Scientist: The target is YPT35, an endosomal and vacuolar adapter protein from budding yeasts. The site combines an exposed strand, nearby loops, a helix and the C-terminal tail.

Target sequence: MPITDPNHTHTNQNISQLEILAPVPITLNDNVSDGQDIFSDSSNPVWCISCYIGEPTIIQGANGGKYALWTIEFETTRRTKFKIRKRFNDFIELRGKLLKYQRETVIPELPPKTMIFQDRFNVTFLQKRRKALEYWISSVVLNPVLGGKEEVKRFVLDGWNP

Starting minibinder: MSVEEIEKKIVEFFRKAAKSKLKLRIIIYEYKSGGYLMVLSLIDKNEKIVEEEKLNLTEEEKEQALEILYEILLGPTSPGEGVEVELFFEELKN

Structure prediction before any mutation:
Amino acid sequence: MPITDPNHTHTNQNISQLEILAPVPITLNDNVSDGQDIFSDSSNPVWCISCYIGEPTIIQGANGGKYALWTIEFETTRRTKFKIRKRFNDFIELRGKLLKYQRETVIPELPPKTMIFQDRFNVTFLQKRRKALEYWISSVVLNPVLGGKEEVKRFVLDGWNP
Amino acid sequence: MSVEEIEKKIVEFFRKAAKSKLKLRIIIYEYKSGGYLMVLSLIDKNEKIVEEEKLNLTEEEKEQALEILYEILLGPTSPGEGVEVELFFEELKN
Repeated sequence: MPITDPNHTHTNQNISQLEILAPVPITLNDNVSDGQDIFSDSSNPVWCISCYIGEPTIIQGANGGKYALWTIEFETTRRTKFKIRKRFNDFIELRGKLLKYQRETVIPELPPKTMIFQDRFNVTFLQKRRKALEYWISSVVLNPVLGGKEEVKRFVLDGWNP
Repeated sequence: MSVEEIEKKIVEFFRKAAKSKLKLRIIIYEYKSGGYLMVLSLIDKNEKIVEEEKLNLTEEEKEQALEILYEILLGPTSPGEGVEVELFFEELKN
């Protein structure tokens, strides 16, 4: 009985039972001791409580090429919401940097690259990719092993995409 | 401009956004010739700019600004709770 992952099924009546929507807020701030969640951790605490990717913006590049620019919205534990923009290659680059942690946690797969002759701007393709990228980045930033890593912080705040 | 001046301006805008429940938009433009322009805008519910500051930054100063934003957005402390932020990067044709 492989109940694989109903968390992302909408038929679950039960969208409210998704693991993303059932965060462990008690874990983030249980007992709210000042020394526990601020300066006692070795690097960076979990900062994200949710993340979404909206419709892509299609950019006509200077060399005539087109690419999708994905807007990612995060909500932080401080209730700040912020948006950044990334290309698919930025996700590939981040995943490559995270592979060194694969002994500590699972690093999810990204959707496959498209070949140059495929129609990567088809509406159905873009919607499928949006969902896959949203799942992927959520799995990274909400994972307590990965979300506070320096590589993730650079991805989130280094918005420059050549 | 010094790191302290950059931090003071960013923190000031975060505090104003939180106090007045305004959206904070930060757009970093890269000049074609090199260098950066950081535009801090407080935006009301009607998408009108209420207050705006423009800072010309070297590459080093831009990296310092990003470090400050990293501490504010992803760190354990914040100058203001619940701020809506947009952080975008654009190329500026000059």

How do they meet?

Colleague: Every structure and binding outcome here is predicted rather than measured. The binder's fourth strand pairs with the backbone of target Lys81 and Lys83, while its second helix lies against target Trp47, Phe82, Lys153, Val156 and Leu157.

Scientist: Starting from that baseline, tell me whether the binder substitutions Glu67Arg/Glu84Ala raise binding.

Colleague: They don't; predicted binding is flat. Position 67 loses its salt bridge to target Arg154, position 84 still only grazes target Lys81, and binder Leu87 gains contact with target Leu157. The bridge seems dispensable, and the baseline stands.

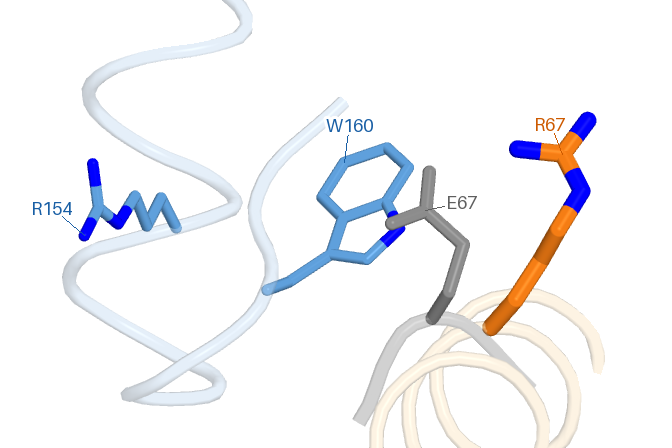
Glu67Arg near target Arg154 and Trp160, with the old side chain gray, the new one orange and target residues blue. Each close-up shows one of several predicted models, with close polar atoms joined by dashes; only those that persist from model to model count as bonds in the text.

Scientist: If the baseline acquires Glu81Trp, which way does binding move?

Colleague: Probably nowhere, by the prediction. Glutamate skims target Arg78, and tryptophan only skims Arg78 and Thr80, so the large ring apparently finds nowhere to bury itself. It isn't kept.

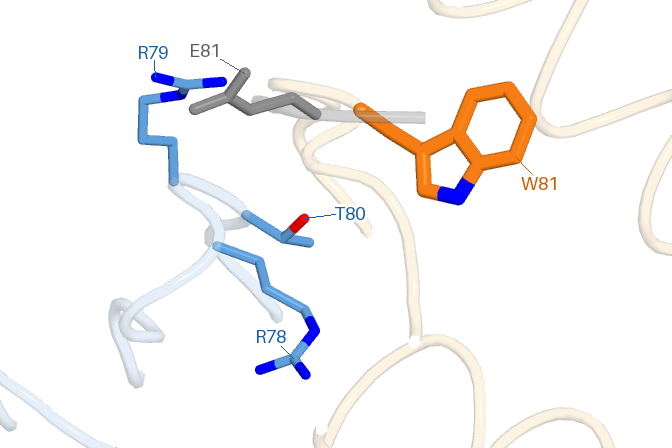
Glu81Trp beside target Arg78, Arg79 and Thr80.

Scientist: Is Glu84Asn/Leu87Trp a neutral change?

Colleague: No, it's predicted to be beneficial, and it becomes the baseline. Trp87 keeps leucine's backbone hydrogen bond to target Lys83 and adds packing against target Leu157, which binder Leu66 now reaches too. Asn84, like the glutamate, hardly meets target Lys81. The larger nonpolar surface at 87 is a plausible cause, though this pair doesn't separate the substitutions.

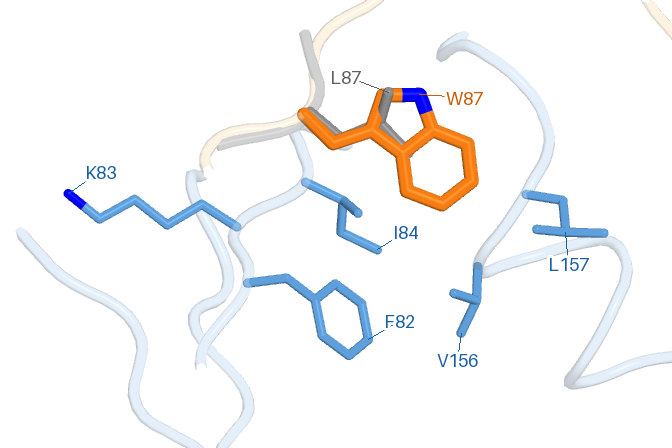
Leu87Trp among target Phe82, Lys83, Ile84, Val156 and Leu157.

Scientist: Does Asn84Glu/Glu86Ser make the binder less effective?

Colleague: No, it's modelled as about equally effective, and isn't adopted. The restored Glu84 sits near the like charge of target Glu73, while position 86 brushes target Lys83 with either side chain. Neither strand position seems to supply much direct grip.

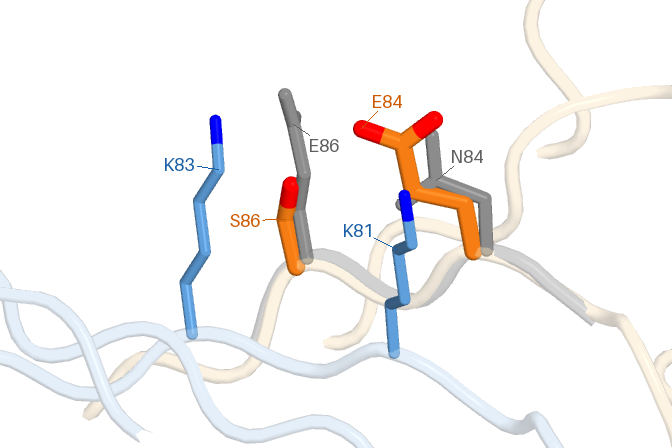
Asn84Glu/Glu86Ser opposite target Lys81 and Lys83.

Scientist: What happens to binding in the Glu81His/Val85Met variant?

Colleague: It's expected to go down. His81 turns a glancing contact with target Arg78 into packing and a hydrogen bond to its backbone. Met85 retains valine's backbone bonds to target Lys81 and Lys83 and its contact with Phe82, but the binder shifts. Perhaps the longer methionine fits less well than valine, whose branched shape suits strands, though either substitution could be responsible.

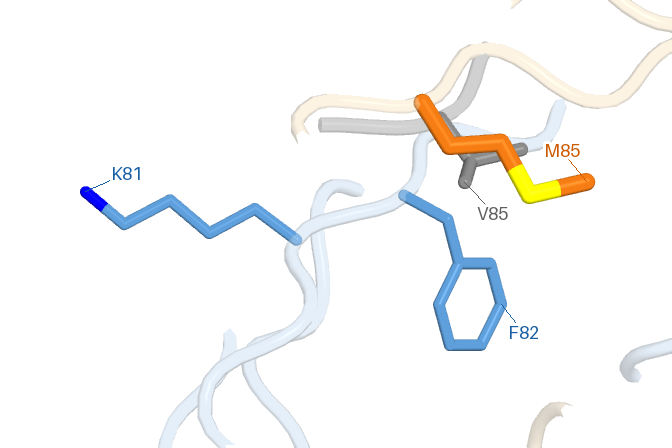
Val85Met by target Lys81 and Phe82, with the old binder overlaid on the new pose.

Scientist: Say whether Phe88Gln raises binding.

Colleague: It doesn't; computed binding is level, so Phe88 stays. The ring rests against target Lys83 and Arg85, whereas glutamine scarcely reaches Arg85. Binder Glu90 loses its salt bridge to that arginine, while binder Glu81 gains one to target Arg78, which may compensate.

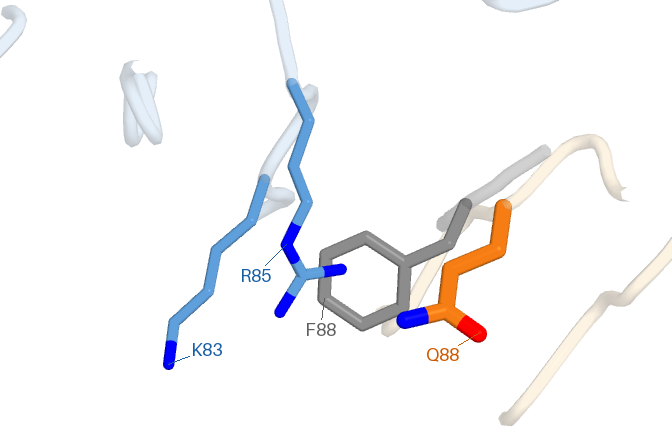
Phe88Gln next to target Lys83 and Arg85.

Scientist: Suppose the baseline takes Leu69Ile. Where does binding go?

Colleague: It's predicted to stay put. Neither side chain makes lasting contact with the target from this helix position, which fits a quiet swap between similar hydrophobic residues. Leu69 remains.

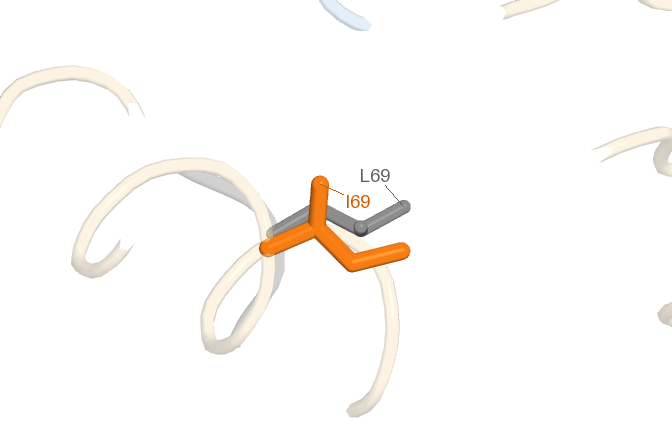
Leu69Ile, with no target residue close enough to draw.

Scientist: Is Thr77Ser neutral as far as binding goes?

Colleague: Yes, neutral in the prediction. Thr77 hydrogen-bonds through its backbone to target Arg78, while serine has no stable contact. That loop bond appears to matter little, and the baseline is unchanged.

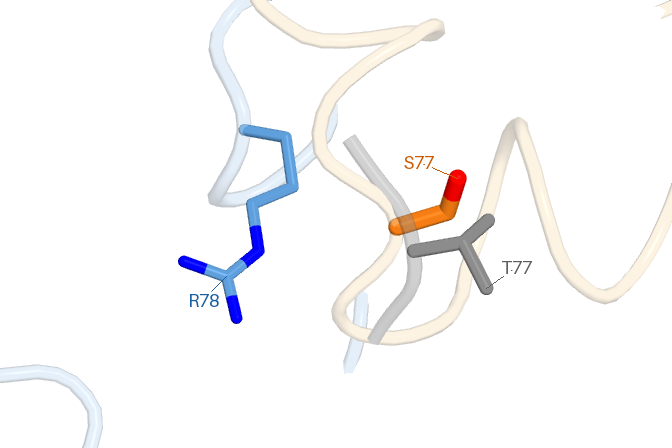
Thr77Ser near target Arg78.

Scientist: Does Ser78Pro/Val83Ala render the binder less effective?

Colleague: Yes, its modelled binding is weaker. Pro78 packs against target Arg78 more than serine does, and Ala83 keeps the backbone bond to target Lys81, so the contacts don't explain the loss. Proline's rigidity or alanine's smaller size might unsettle the loop leading into the strand.

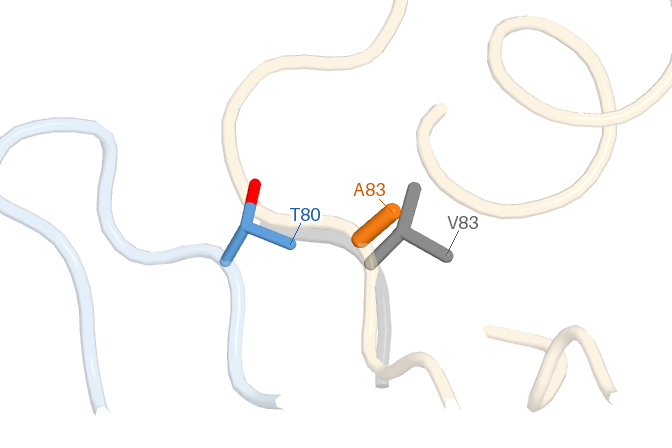
Val83Ala beside target Thr80.

Scientist: What happens to binding with Leu74Phe?

Colleague: Predicted binding rises sharply, making this the new baseline. Leucine at this helix position touches target Trp47 and Phe82; phenylalanine spans Trp47, Lys153, Val156 and Leu157. The broader ring probably fills this largely hydrophobic patch better, with lysine's carbon chain forming one side. Binder Leu69 also reaches target Leu157, and binder Tyr70 hydrogen-bonds to target Glu150. The gain comes despite lost salt bridges to target Lys153 and Arg154.

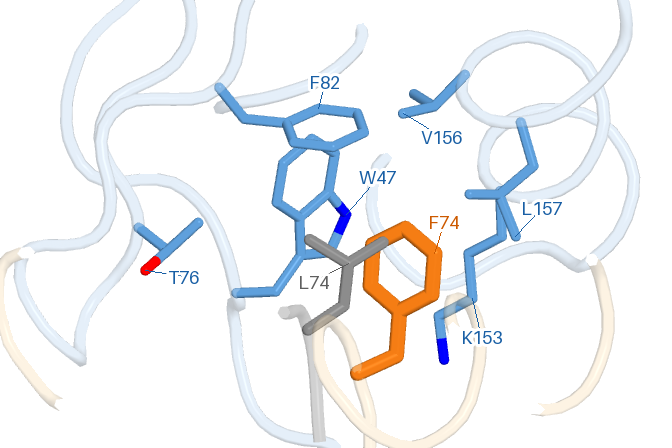
Leu74Phe among target Trp47, Thr76, Phe82, Lys153, Val156 and Leu157.

Scientist: Tell me whether Leu69Asp/Glu86Arg raises binding.

Colleague: It doesn't; it greatly lowers predicted binding, and the binder can't be placed reliably. In the baseline, Leu69 now lies against target Phe82 and Leu157, and Glu86 against target Lys83. Aspartate would bring a charge onto a nonpolar surface, while arginine would put positive charge beside lysine. Either could do the damage.

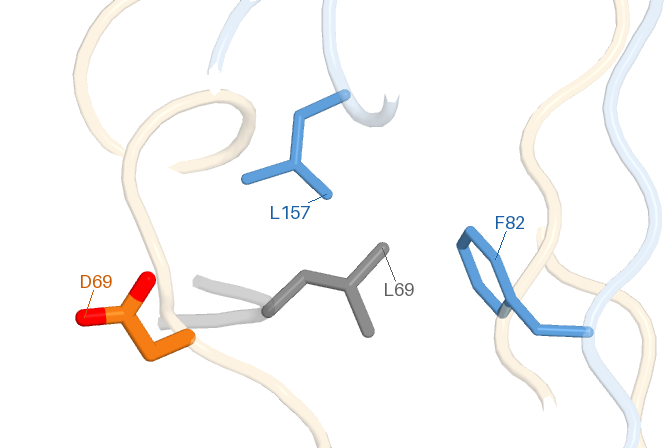
Leu69Asp near target Phe82 and Leu157, with the variant overlaid on the earlier pose.

Scientist: If the baseline acquires Pro76Thr/Val85Gln, in which direction does binding move?

Colleague: Steeply downward, by the prediction, with the binder docking differently. Pro76's backbone bond to target Arg78 gives way to faint contacts with target Pro45 and Arg78. Gln85 loses both valine's strand pairing and its packing on target Phe82. Together with the methionine variant, this suggests 85 prefers a compact hydrophobic residue, though neither variant changes it alone.

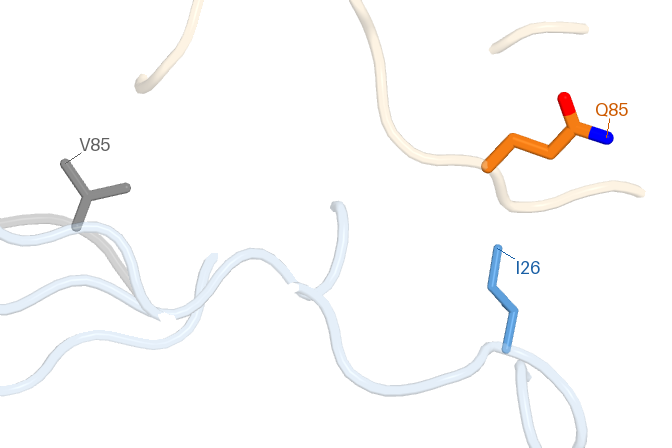
Val85Gln with target Ile26, the old binder overlaid on the new pose.

Scientist: Is Glu86Asp a neutral change?

Colleague: No, it's computed to be beneficial, and it joins the baseline. The shorter side chain keeps its charge but makes less contact with target Lys83, so the local contacts don't explain the gain. Elsewhere, binder Glu59 hydrogen-bonds to target Asn161 and binder Lys62 to the backbone of target Gly159, while some other polar contacts disappear. The benefit may come indirectly, through a better fit against the target's tail.

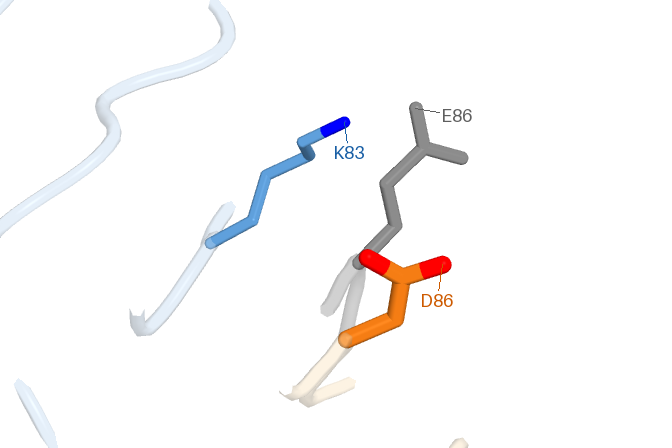
Glu86Asp beside target Lys83.

Scientist: Does Trp87Leu leave the binder less effective?

Colleague: Yes, it's predicted to be less effective. Leucine keeps the backbone bond to target Lys83 and the contact with Leu157, but loses tryptophan's packing on target Phe82 and Ile84 and its hydrogen bond to Asp158. The new tail contacts from binder Glu59 and Lys62 also vanish. This reversal isolates the value of Trp87, which probably comes from a broad ring that can also donate a hydrogen bond.

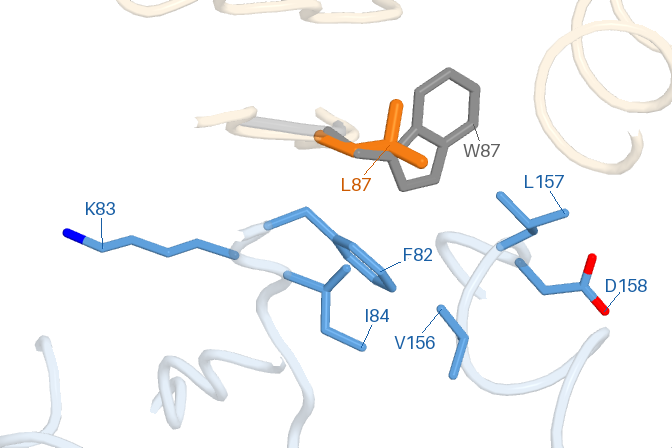
Trp87Leu among target Phe82, Lys83, Ile84, Val156, Leu157 and Asp158.

Scientist: What happens in the Phe74Pro variant?

Colleague: Expected binding falls a long way, and no dependable bound arrangement emerges. Proline removes the ring that covers target Trp47, Lys153, Val156 and Leu157. It also lacks the backbone hydrogen used in helical bonding, so it may distort the binder's helix.

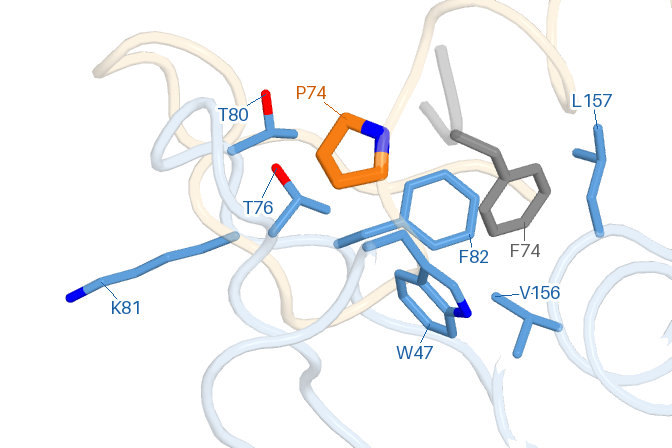
Phe74Pro near target Trp47, Phe82, Val156 and Leu157, with the variant overlaid on the earlier pose.

Scientist: Say whether Ser78Ala/Trp87His raises binding.

Colleague: It doesn't; modelled binding is far weaker, and the binder sits differently. Ala78 loses serine's contact with target Arg78, and His87 holds none of tryptophan's contacts, including the strand pairing. The smaller, more polar histidine may cover the hydrophobic surface poorly, consistent with leucine also falling short, but Ser78Ala could contribute.

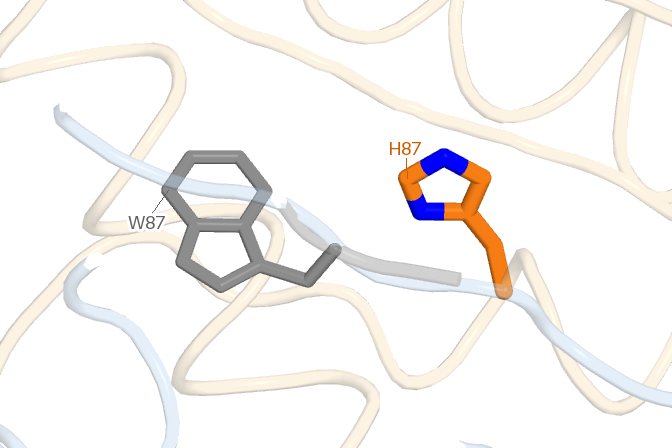
Trp87His, with the old binder overlaid on the new pose and no target residue close enough to draw.

Scientist: Which design is best overall?

Colleague: The one carrying Leu74Phe/Glu84Asn/Glu86Asp/Leu87Trp. It's predicted to bind far better than the start, with a confidently modelled interface.

Its sequence: MSVEEIEKKIVEFFRKAAKSKLKLRIIIYEYKSGGYLMVLSLIDKNEKIVEEEKLNLTEEEKEQALEILYEILFGPTSPGEGVNVDWFFEELKN

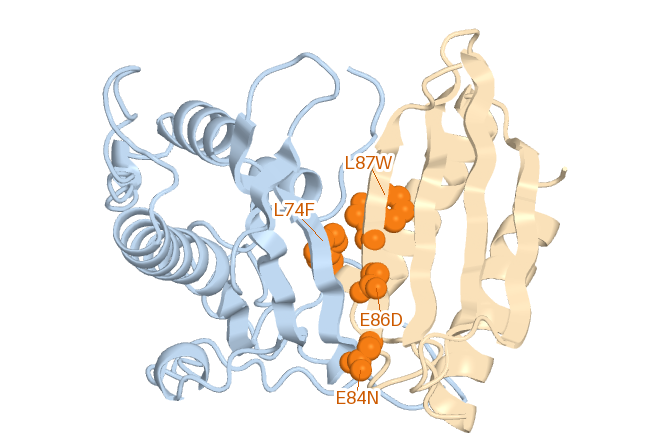
The final complex, with the target pale blue, the binder pale orange and side chains that differ from the start as orange spheres.

Scientist: So what does this target want from a binder?

Colleague: The predictions favor large aromatic residues on the target's hydrophobic surface: binder Phe74 against Trp47, Lys153, Val156 and Leu157, and binder Trp87 against Phe82, Ile84 and Leu157. The binder's Leu66, Leu69 and Leu73 complete that nonpolar face. Its Val83, Val85 and Trp87 pair through their backbones with the target strand, and compact valine appears to suit 85. Aspartate is favored over glutamate at 86, accompanied by hydrogen bonds from the binder's helix to the target's tail.

They disfavor proline at 74 and shrinking Trp87. Less certainly, because these come from paired substitutions, they warn against charge at 69, arginine at 86, longer side chains at 85, and Ser78Pro/Val83Ala in the loop. The variants that exchange peripheral salt bridges, such as those at binder positions 67 and 88, do little to predicted binding.